# Mutating a nanobody against a HigA antitoxin

The target is a HigA family addiction module antitoxin from Alphaproteobacteria.

Target sequence: MADGTLRDQSIEPSHPGELLGEIVIPGTGLPKTHIAQRLHLSRQTLHDIITRKQPVTPTVAAKLGKLFGNGAGFWIRMQATYDTWHAEHDVDVSQIETLDMA

Starting nanobody sequence: QVQLVESGGGLVQAGGSLRLSCAASGSIFSFNSMGWYRQAPGKQREVVATSILSVIAYYADSVKGRFTISRDNDKNTVDLQMNNLKPEDTADYYCRATRRLPSGEQVVYWGQGTQVTVSS

This is the structural model for those sequences.
């Protein structure tokens, strides 16, 4: 068990929207509005993803993977890692027993 | 004091190839992105290709399939292989690198440029 330390398991993984907004889009030098247009997303939807108000859905991941050439899987796996960490840290499962079946 | 130094520009006939190279001197750190931009006379500077975190190679639609970007993080270099060149590829080509500081601030570095002229 990771006990209240700075262990790697306790570190919140990055949301893919943060990577997109802080690194990927600035790396292109293109405005966020241009990127939203290329992705066929509203400006508000892109903003919500970048600010972590909305997940990268499989549909959005496909668009990102096509636009940036790194495939939908990259984006979906990053979102899944983020969501898994939150599920494991935010949900109390202490009253649920692992099923022991023979 | 970071300097980006481009090389490989020149005059080439349509259909030909050139390879541009950019080296970062004076840098003791890695960049988040390194890439190539171009500016033709009377036009705005536009992205050609950029390598971001070694996981994304972004290309402008006008160059996809003809240009290939490659990056060497150990040498802090980025190259652009340009094949099947067309007269509309004539421009000054600039190396661009970005770095996100620990403060969160983005710093952009530009090279001085190298001229590519594609004659018909």
């Amino acid at each position: 068990m990771a006990d209240g330390t700075l262990r790697d398991q306790s570190i919140e993984p990055s949301h893919p929207g943060e990577l997109l907004g802080e690194i990927v889009i600035p790396g292109t030098g293109l405005p966020k509005t241009h990127i939203a247009q290329r992705l066929h997303l509203s400006r508000q939807t892109l903003h919500d993803i970048i600010t972590r108000k909305q997940p990268v859905t499989p549909t959005v991941a496909a668009k990102l993977g096509k636009l940036f050439g790194n495939g939908a899987g990259f984006w979906i796996r990053m979102q899944a890692t983020y969501d898994t960490w939150h599920a494991e840290h935010d949900v109390d499962v202490s009253q649920i027993e692992t099923l022991d079946m023979a | 004091q970071v300097q980006l130094v481009e090389s490989g520009g020149g005059l080439v006939q349509a259909g030909g190839s050139l390879r541009l190279s950019c080296a970062a001197s004076g840098s003791i750190f890695s960049f988040n992105s390194m890439g190539w931009y171009r500016q033709a006379p009377g036009k705005q500077r536009e992205v050609v290709a950029t390598s971001i975190l070694s996981v994304i190679a972004y290309y402008a639609d006008s160059v996809k399939g003809r240009f290939t970007i490659s990056r060497d993080n150990d040498k802090n270099t980025v190259d652009l292989q340009m094949n099947n060149l067309k007269p509309e590829d004539t421009a000054d080509y600039y190396c661009r690198a970005t770095r996100r500081l620990p403060s969160g601030e983005q710093v952009v570095y530009w090279g001085q440029g190298t001229q590519v002229t594609v004659s018909s």

The site on the target is mostly helical. It includes a hydrophobic surface made of Leu19, Ile23, Val24, Leu67, Phe68, Phe74 and Trp75, along with the charged Glu22, Arg38 and Lys66. From Pro26 to Leu30, a helix runs into a loop and offers backbone groups for hydrogen bonding.

Numbering is sequential along each chain and follows no antibody scheme. Every mutation is in the binder, and each candidate is compared with the working design, meaning the best so far. All structures and outcomes here come from computation, and none was measured in an experiment.

1. Is Arg100 to Lys, in CDR3, likely to hurt the interaction? Result: No, predicted binding stays about the same. Lysine keeps the salt bridge to target Glu22 and the contact with target Ile23, though it loses arginine's packing against Glu22. The shared positive charge seems sufficient, and the working design keeps Arg100.

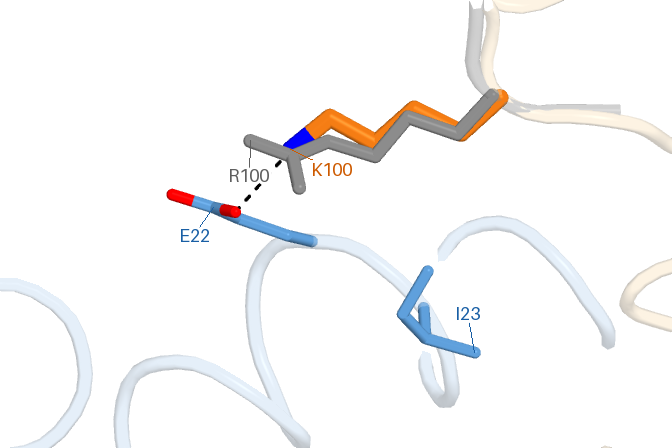
Arg100 to Lys beside target Glu22 and Ile23, with the old side chain in gray, the new one in orange and target residues in blue. Each close-up shows one of several predicted models, with close polar atoms joined by dashes; a bond that most other predictions lack is treated as absent in the text.

2. How does Thr50 to Asn, in CDR2, affect binding? Result: Very unfavourably, with predicted binding far worse. Thr50 hydrogen-bonds to the backbone of target Gly27, and with asparagine the binder cannot be placed reliably. Both side chains are polar, so the bond may depend on threonine's shorter reach and branched shape.

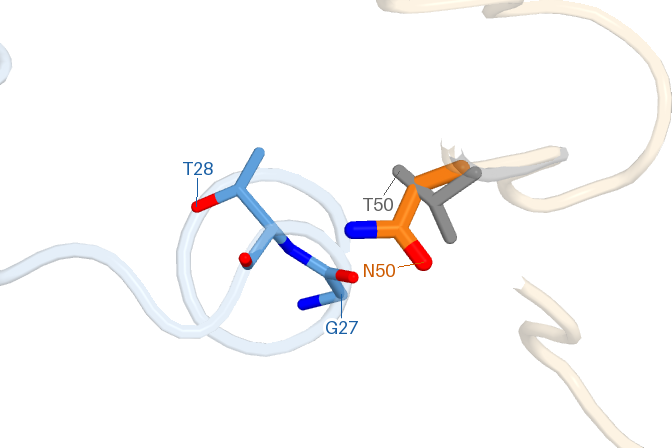
Thr50 to Asn, laid onto the earlier design's pose, near target Gly27 and Thr28.

3. Would Tyr58 to Gln in CDR2, with Arg96 to Ser in CDR3, tighten or loosen the grip? Result: Loosen it greatly, the prediction says. Tyr58 rests against target Leu30 and hydrogen-bonds to target Arg38, while Arg96 bonds to the target backbone at Pro26 and Gly27. The smaller replacements give no dependable complex, and either could be responsible.

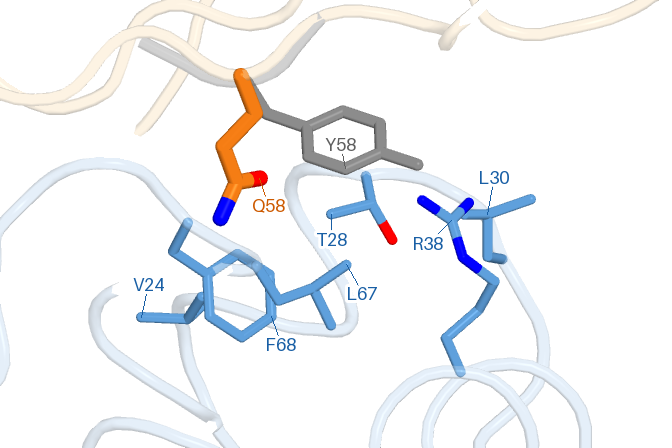
Tyr58 to Gln, overlaid on the earlier pose, with target residues including Leu30 and Arg38.

4. Is Arg100 to Tyr likely to harm the interaction? Result: Yes, the predicted harm is large. Arginine pairs with target Glu22 and touches target Ile23, whereas the tyrosine variant finds no convincing fit. Since lysine is tolerated here, the lost charge is a plausible cause, although the rigid ring may also fit poorly.

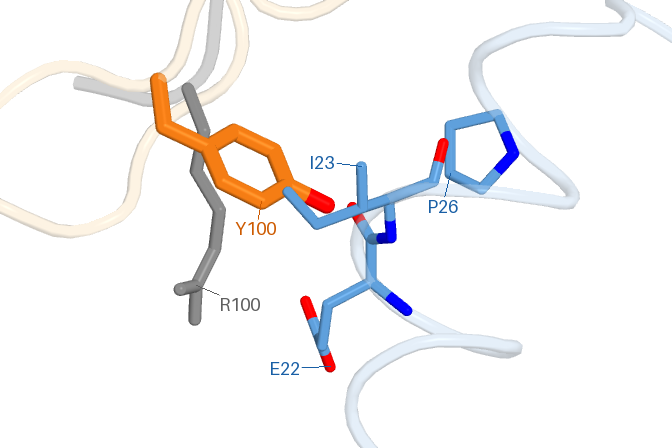
Arg100 to Tyr, overlaid on the earlier pose, beside target Glu22, Ile23 and Pro26.

5. What does Tyr58 to Arg do to binding? Result: Modelled binding suffers badly. Tyrosine's contacts with target Leu30 and Arg38 give way to an uncertain placement of the binder. Arginine removes the aromatic ring and would bring a positive charge near that of Arg38, and both changes probably count against it.

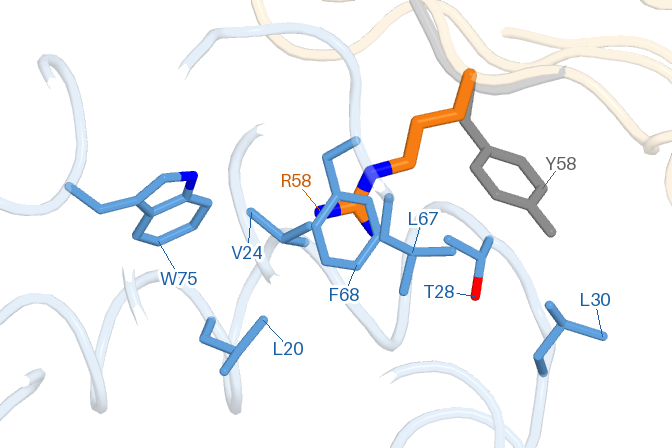
Tyr58 to Arg, overlaid on the earlier pose, with target residues including Leu30, Leu67 and Phe68.

6. Would Tyr58 to Ser tighten or loosen the hold? Result: It is predicted to loosen it sharply, and no reliable complex emerges. Serine keeps a hydroxyl but is probably too short to reach target Arg38 or cover target Leu30. It adds no charge, which suggests that losing the ring is costly in itself.

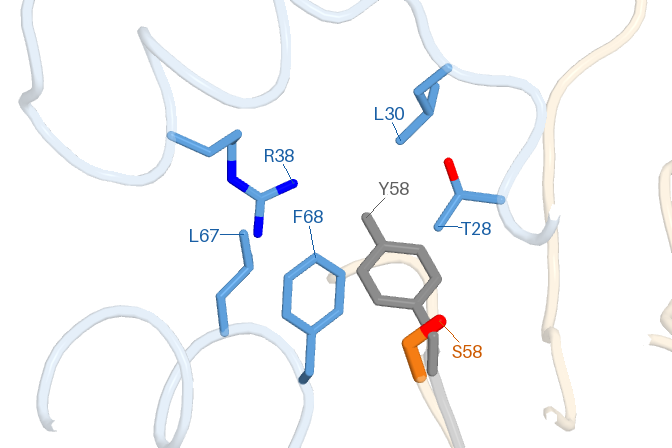
Tyr58 to Ser, overlaid on the earlier pose, with target residues including Thr28, Leu30 and Arg38.

7. Are Arg96 to Tyr and Gln106 to Tyr, both in CDR3, likely to hurt the interaction? Result: Yes, severely, according to the prediction. The original side chains hydrogen-bond to the target backbone, Arg96 at Pro26 and Gly27, and Gln106 at Glu22. With two tyrosines the binder has no clear placement. Bulky rings may be unable to reproduce those bonds, but their separate effects are unknown.

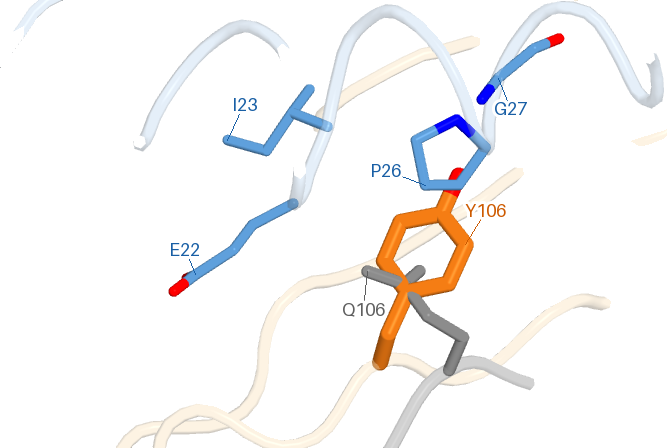
Gln106 to Tyr near target Glu22, Ile23, Pro26 and Gly27.

8. What is the effect of Ile56 to Gln, in CDR2? Result: Strongly unfavourable for computed binding. Isoleucine nestles against target Val24, Phe68 and Asn70, while glutamine yields no trustworthy complex. A polar amide is probably costly to bury on this largely hydrophobic patch.

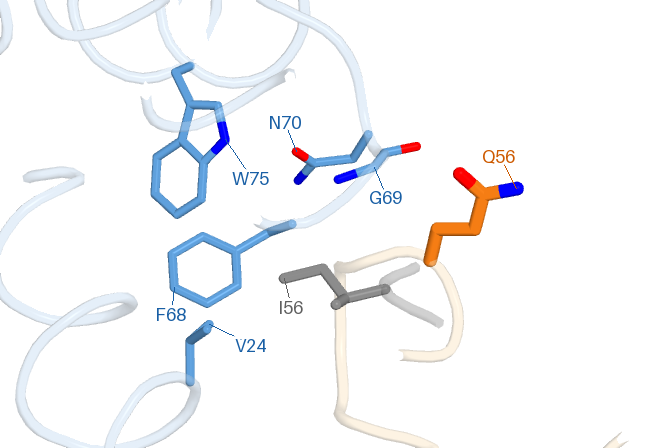
Ile56 to Gln among target residues including Val24, Phe68 and Asn70.

9. Would Asn32 to Asp in CDR1, with Ala57 to Gly in CDR2, tighten or loosen the grip? Result: Tighten it, by prediction. Asp32 touches target Ile23 as asparagine does. Ala57 only grazes target Phe68, but Gly57 forms a hydrogen bond with it, backbone to backbone. Binder Thr50, Ile56 and Tyr58 also gain contacts with target Thr28, Phe74 and Leu67, respectively. CDR2 appears to settle closer, though neither mutation can be credited alone. Both enter the working design.

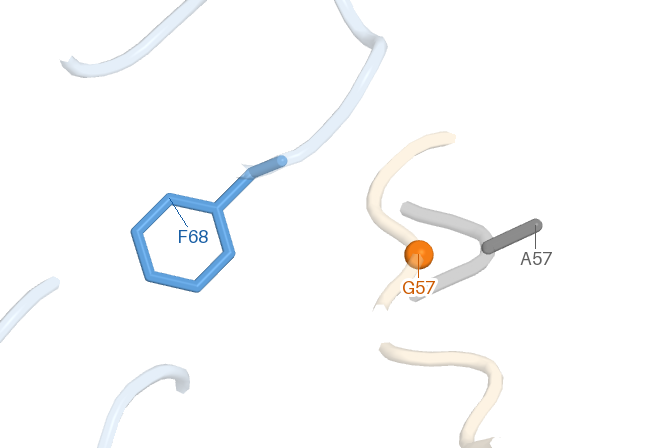
Ala57 to Gly beside target Phe68.

10. Are Gly57 to Val and Arg96 to Gln likely to damage the interaction? Result: Yes, heavy damage is predicted. Gly57 bonds to the backbone of target Phe68, and Arg96 to that of target Pro26 and Gly27, but the variant has no dependable fit. Valine may crowd the backbones, glutamine may fall short of its partners, or both.

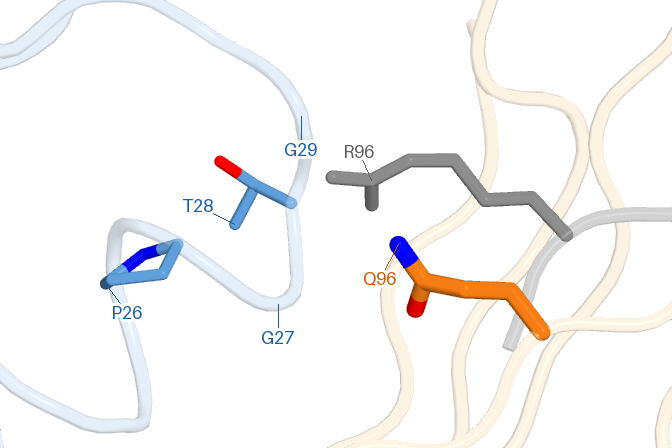
Arg96 to Gln near target Pro26, Gly27, Thr28 and Gly29.

11. How does Gln106 to Ile affect binding? Result: Neutrally, with predicted binding essentially unaltered. Isoleucine still lies against target Pro26 but gives up the hydrogen bond to the backbone of target Glu22, so that bond seems dispensable. Binder Val55 also loses touch with target Phe74. The working design keeps Gln106.

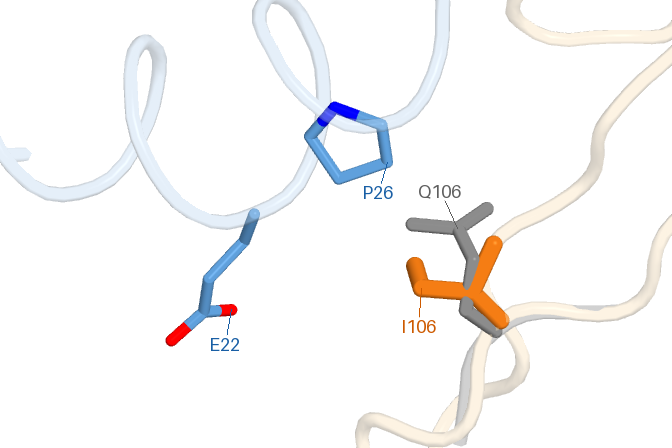
Gln106 to Ile beside target Glu22 and Pro26.

12. Would Ile56 to Met tighten or loosen the hold? Result: It is expected to tighten it. Methionine keeps the contacts with target Val24, Phe68, Asn70 and Phe74 and also reaches Trp75. Its longer, flexible, nonpolar chain probably fills this patch better, even though binder Ile52 loses contact with target Ile23, and binder Val55 with target Phe74. Met56 joins the working design.

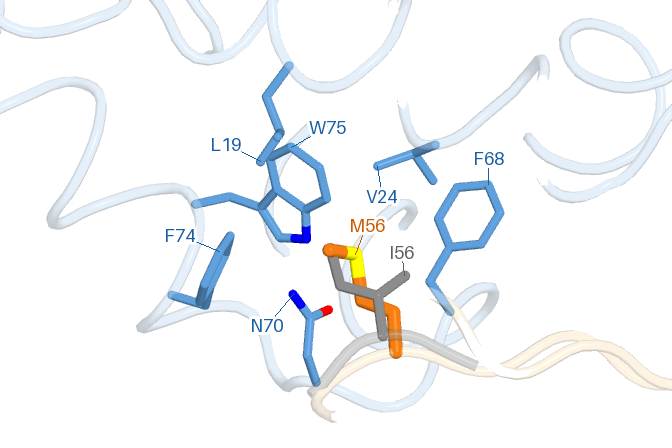
Ile56 to Met among target residues including Val24, Phe68, Phe74 and Trp75.

13. Is Asp32 to Leu likely to hurt the interaction? Result: Yes, predicted binding is far worse. Leucine still touches target Ile23, but binder Arg100 no longer packs against target Glu22, nor binder Gln106 against target Pro26. The local contact does not explain so large a drop. One possibility is that a small polar residue here helps position CDR3.

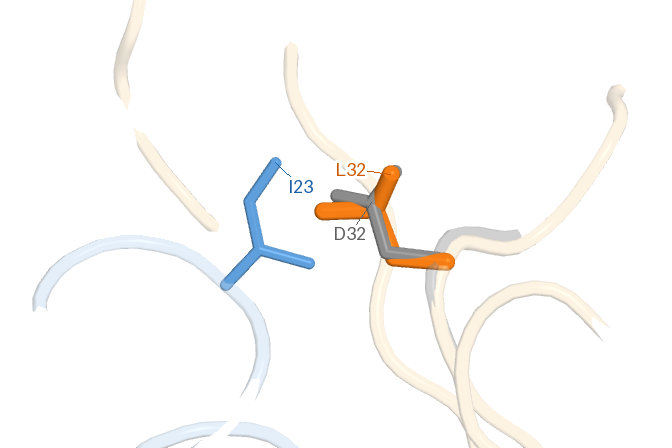
Asp32 to Leu beside target Ile23.

14. What do Ile52 to Leu and Tyr58 to Asp, both in CDR2, do to binding? Result: Computed binding suffers greatly. Ile52 sits against target Val24 and Gly27, while Tyr58 now touches target Thr28, Leu30, Arg38 and Leu67 and still hydrogen-bonds to Arg38. The variant cannot be placed with confidence. Losing the ring fits the earlier results at position 58, although leucine may contribute.

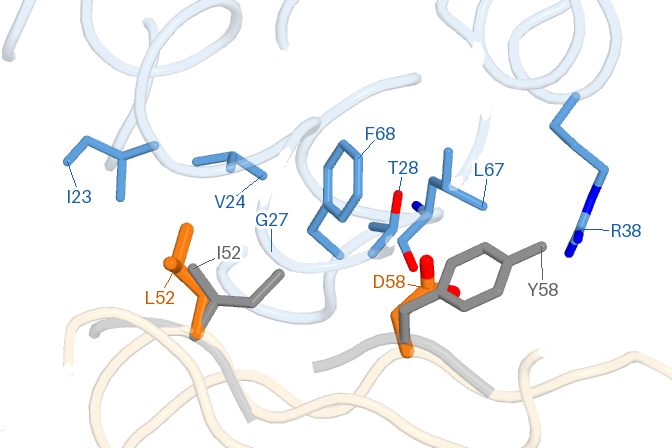
Tyr58 to Asp and Ile52 to Leu, overlaid on the earlier pose, with target residues including Val24, Gly27, Arg38 and Leu67.

15. Would Gly57 to Ser tighten or loosen the grip? Result: Tighten it, the prediction says. The backbone hydrogen bond to target Phe68 remains, so it evidently does not require glycine. Binder Tyr58 gains contact with Phe68, which may explain the improvement, even as binder Lys64 comes near the like charge of target Lys66. Ser57 is carried into the working design.

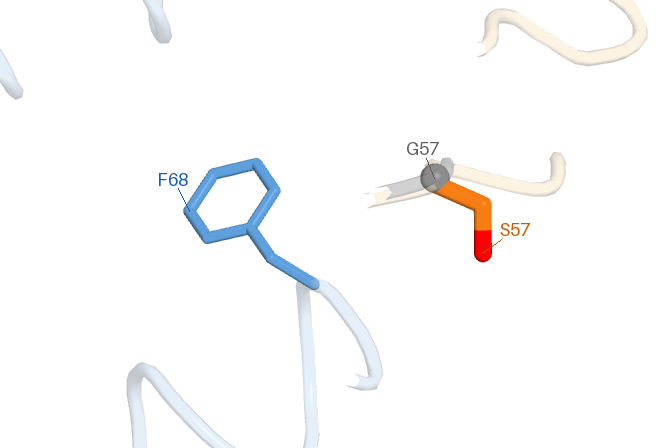
Gly57 to Ser beside target Phe68.

16. Are Leu53 to Ile, in CDR2, and Arg100 to Lys likely to harm the interaction? Result: No, it is predicted to stay much the same. Position 53 trades target Ile23 for Leu19, and Lys100 preserves arginine's contacts, including the salt bridge to target Glu22. Binder Lys64 exchanges one positive neighbour, target Lys66, for another, Arg38. These look like even trades, and neither mutation is kept.

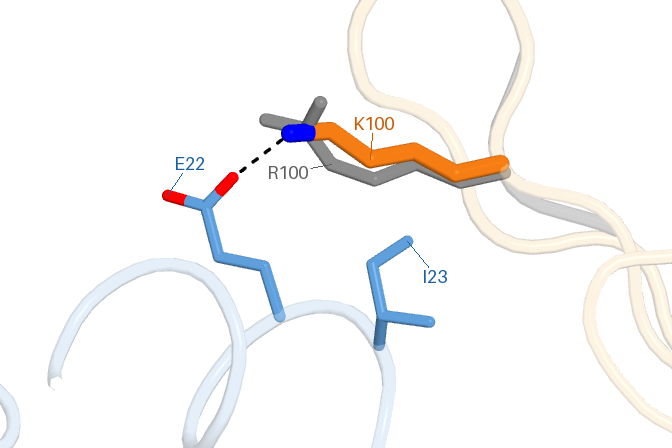
Arg100 to Lys beside target Glu22 and Ile23.

17. What is the effect of Ser30 to Thr, in CDR1, together with Arg100 to Lys? Result: Neutral, with modelled binding about level. Binder position 30 makes no steady target contact with either side chain, and Lys100 again engages target Glu22 and Ile23. Binder Lys64 is no longer close to target Lys66, with no evident benefit. The working design is unchanged.

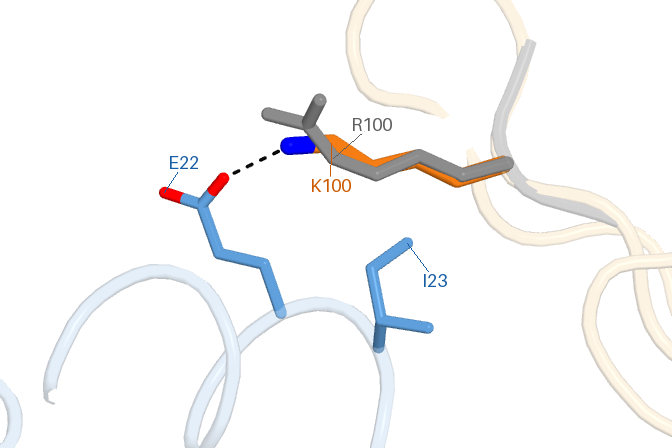
Arg100 to Lys with target Glu22 and Ile23.

The best design overall is candidate 15, which differs from the start by Asn32 to Asp, Ile56 to Met and Ala57 to Ser. Its predicted binding is far better than that of the starting nanobody, although confidence in the modelled interface is only moderate.

Final sequence: QVQLVESGGGLVQAGGSLRLSCAASGSIFSFDSMGWYRQAPGKQREVVATSILSVMSYYADSVKGRFTISRDNDKNTVDLQMNNLKPEDTADYYCRATRRLPSGEQVVYWGQGTQVTVSS

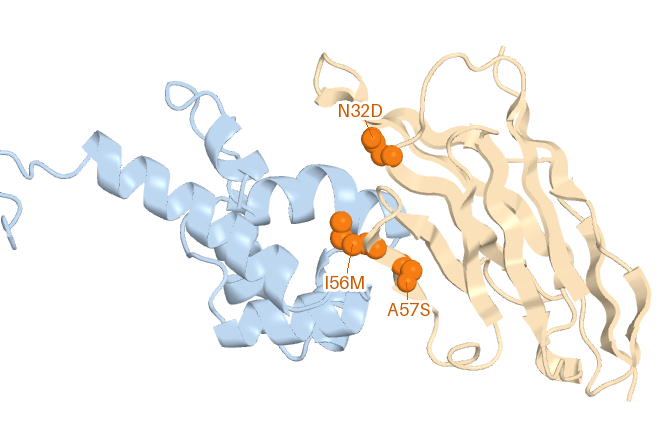
The whole final complex, with the target in pale blue, the binder in pale orange and side chains that differ from the start as orange spheres.

The predictions favour a binder whose CDR2 fits closely against the target's hydrophobic surface. Position 56 prefers a nonpolar side chain, with methionine ahead of isoleucine. A small residue at 57, serine being the best tried, accommodates the backbone bond to target Phe68. Tyr58 supplies both broad packing and a hydrogen bond to target Arg38, and Thr50 bonds to the target backbone at Gly27.

Outside CDR2, the predictions favour a positive charge at binder position 100, arginine or lysine, facing target Glu22, and a small polar residue at 32. Arg96 seems worth keeping for its bonds to the target backbone, although it is only ever changed alongside another residue. Binder positions 30, 53 and 106 show some tolerance. The changes to avoid, on these predictions, are removing the ring at 58, putting an amide at 50 or 56, and placing leucine at 32 or tyrosine at 100.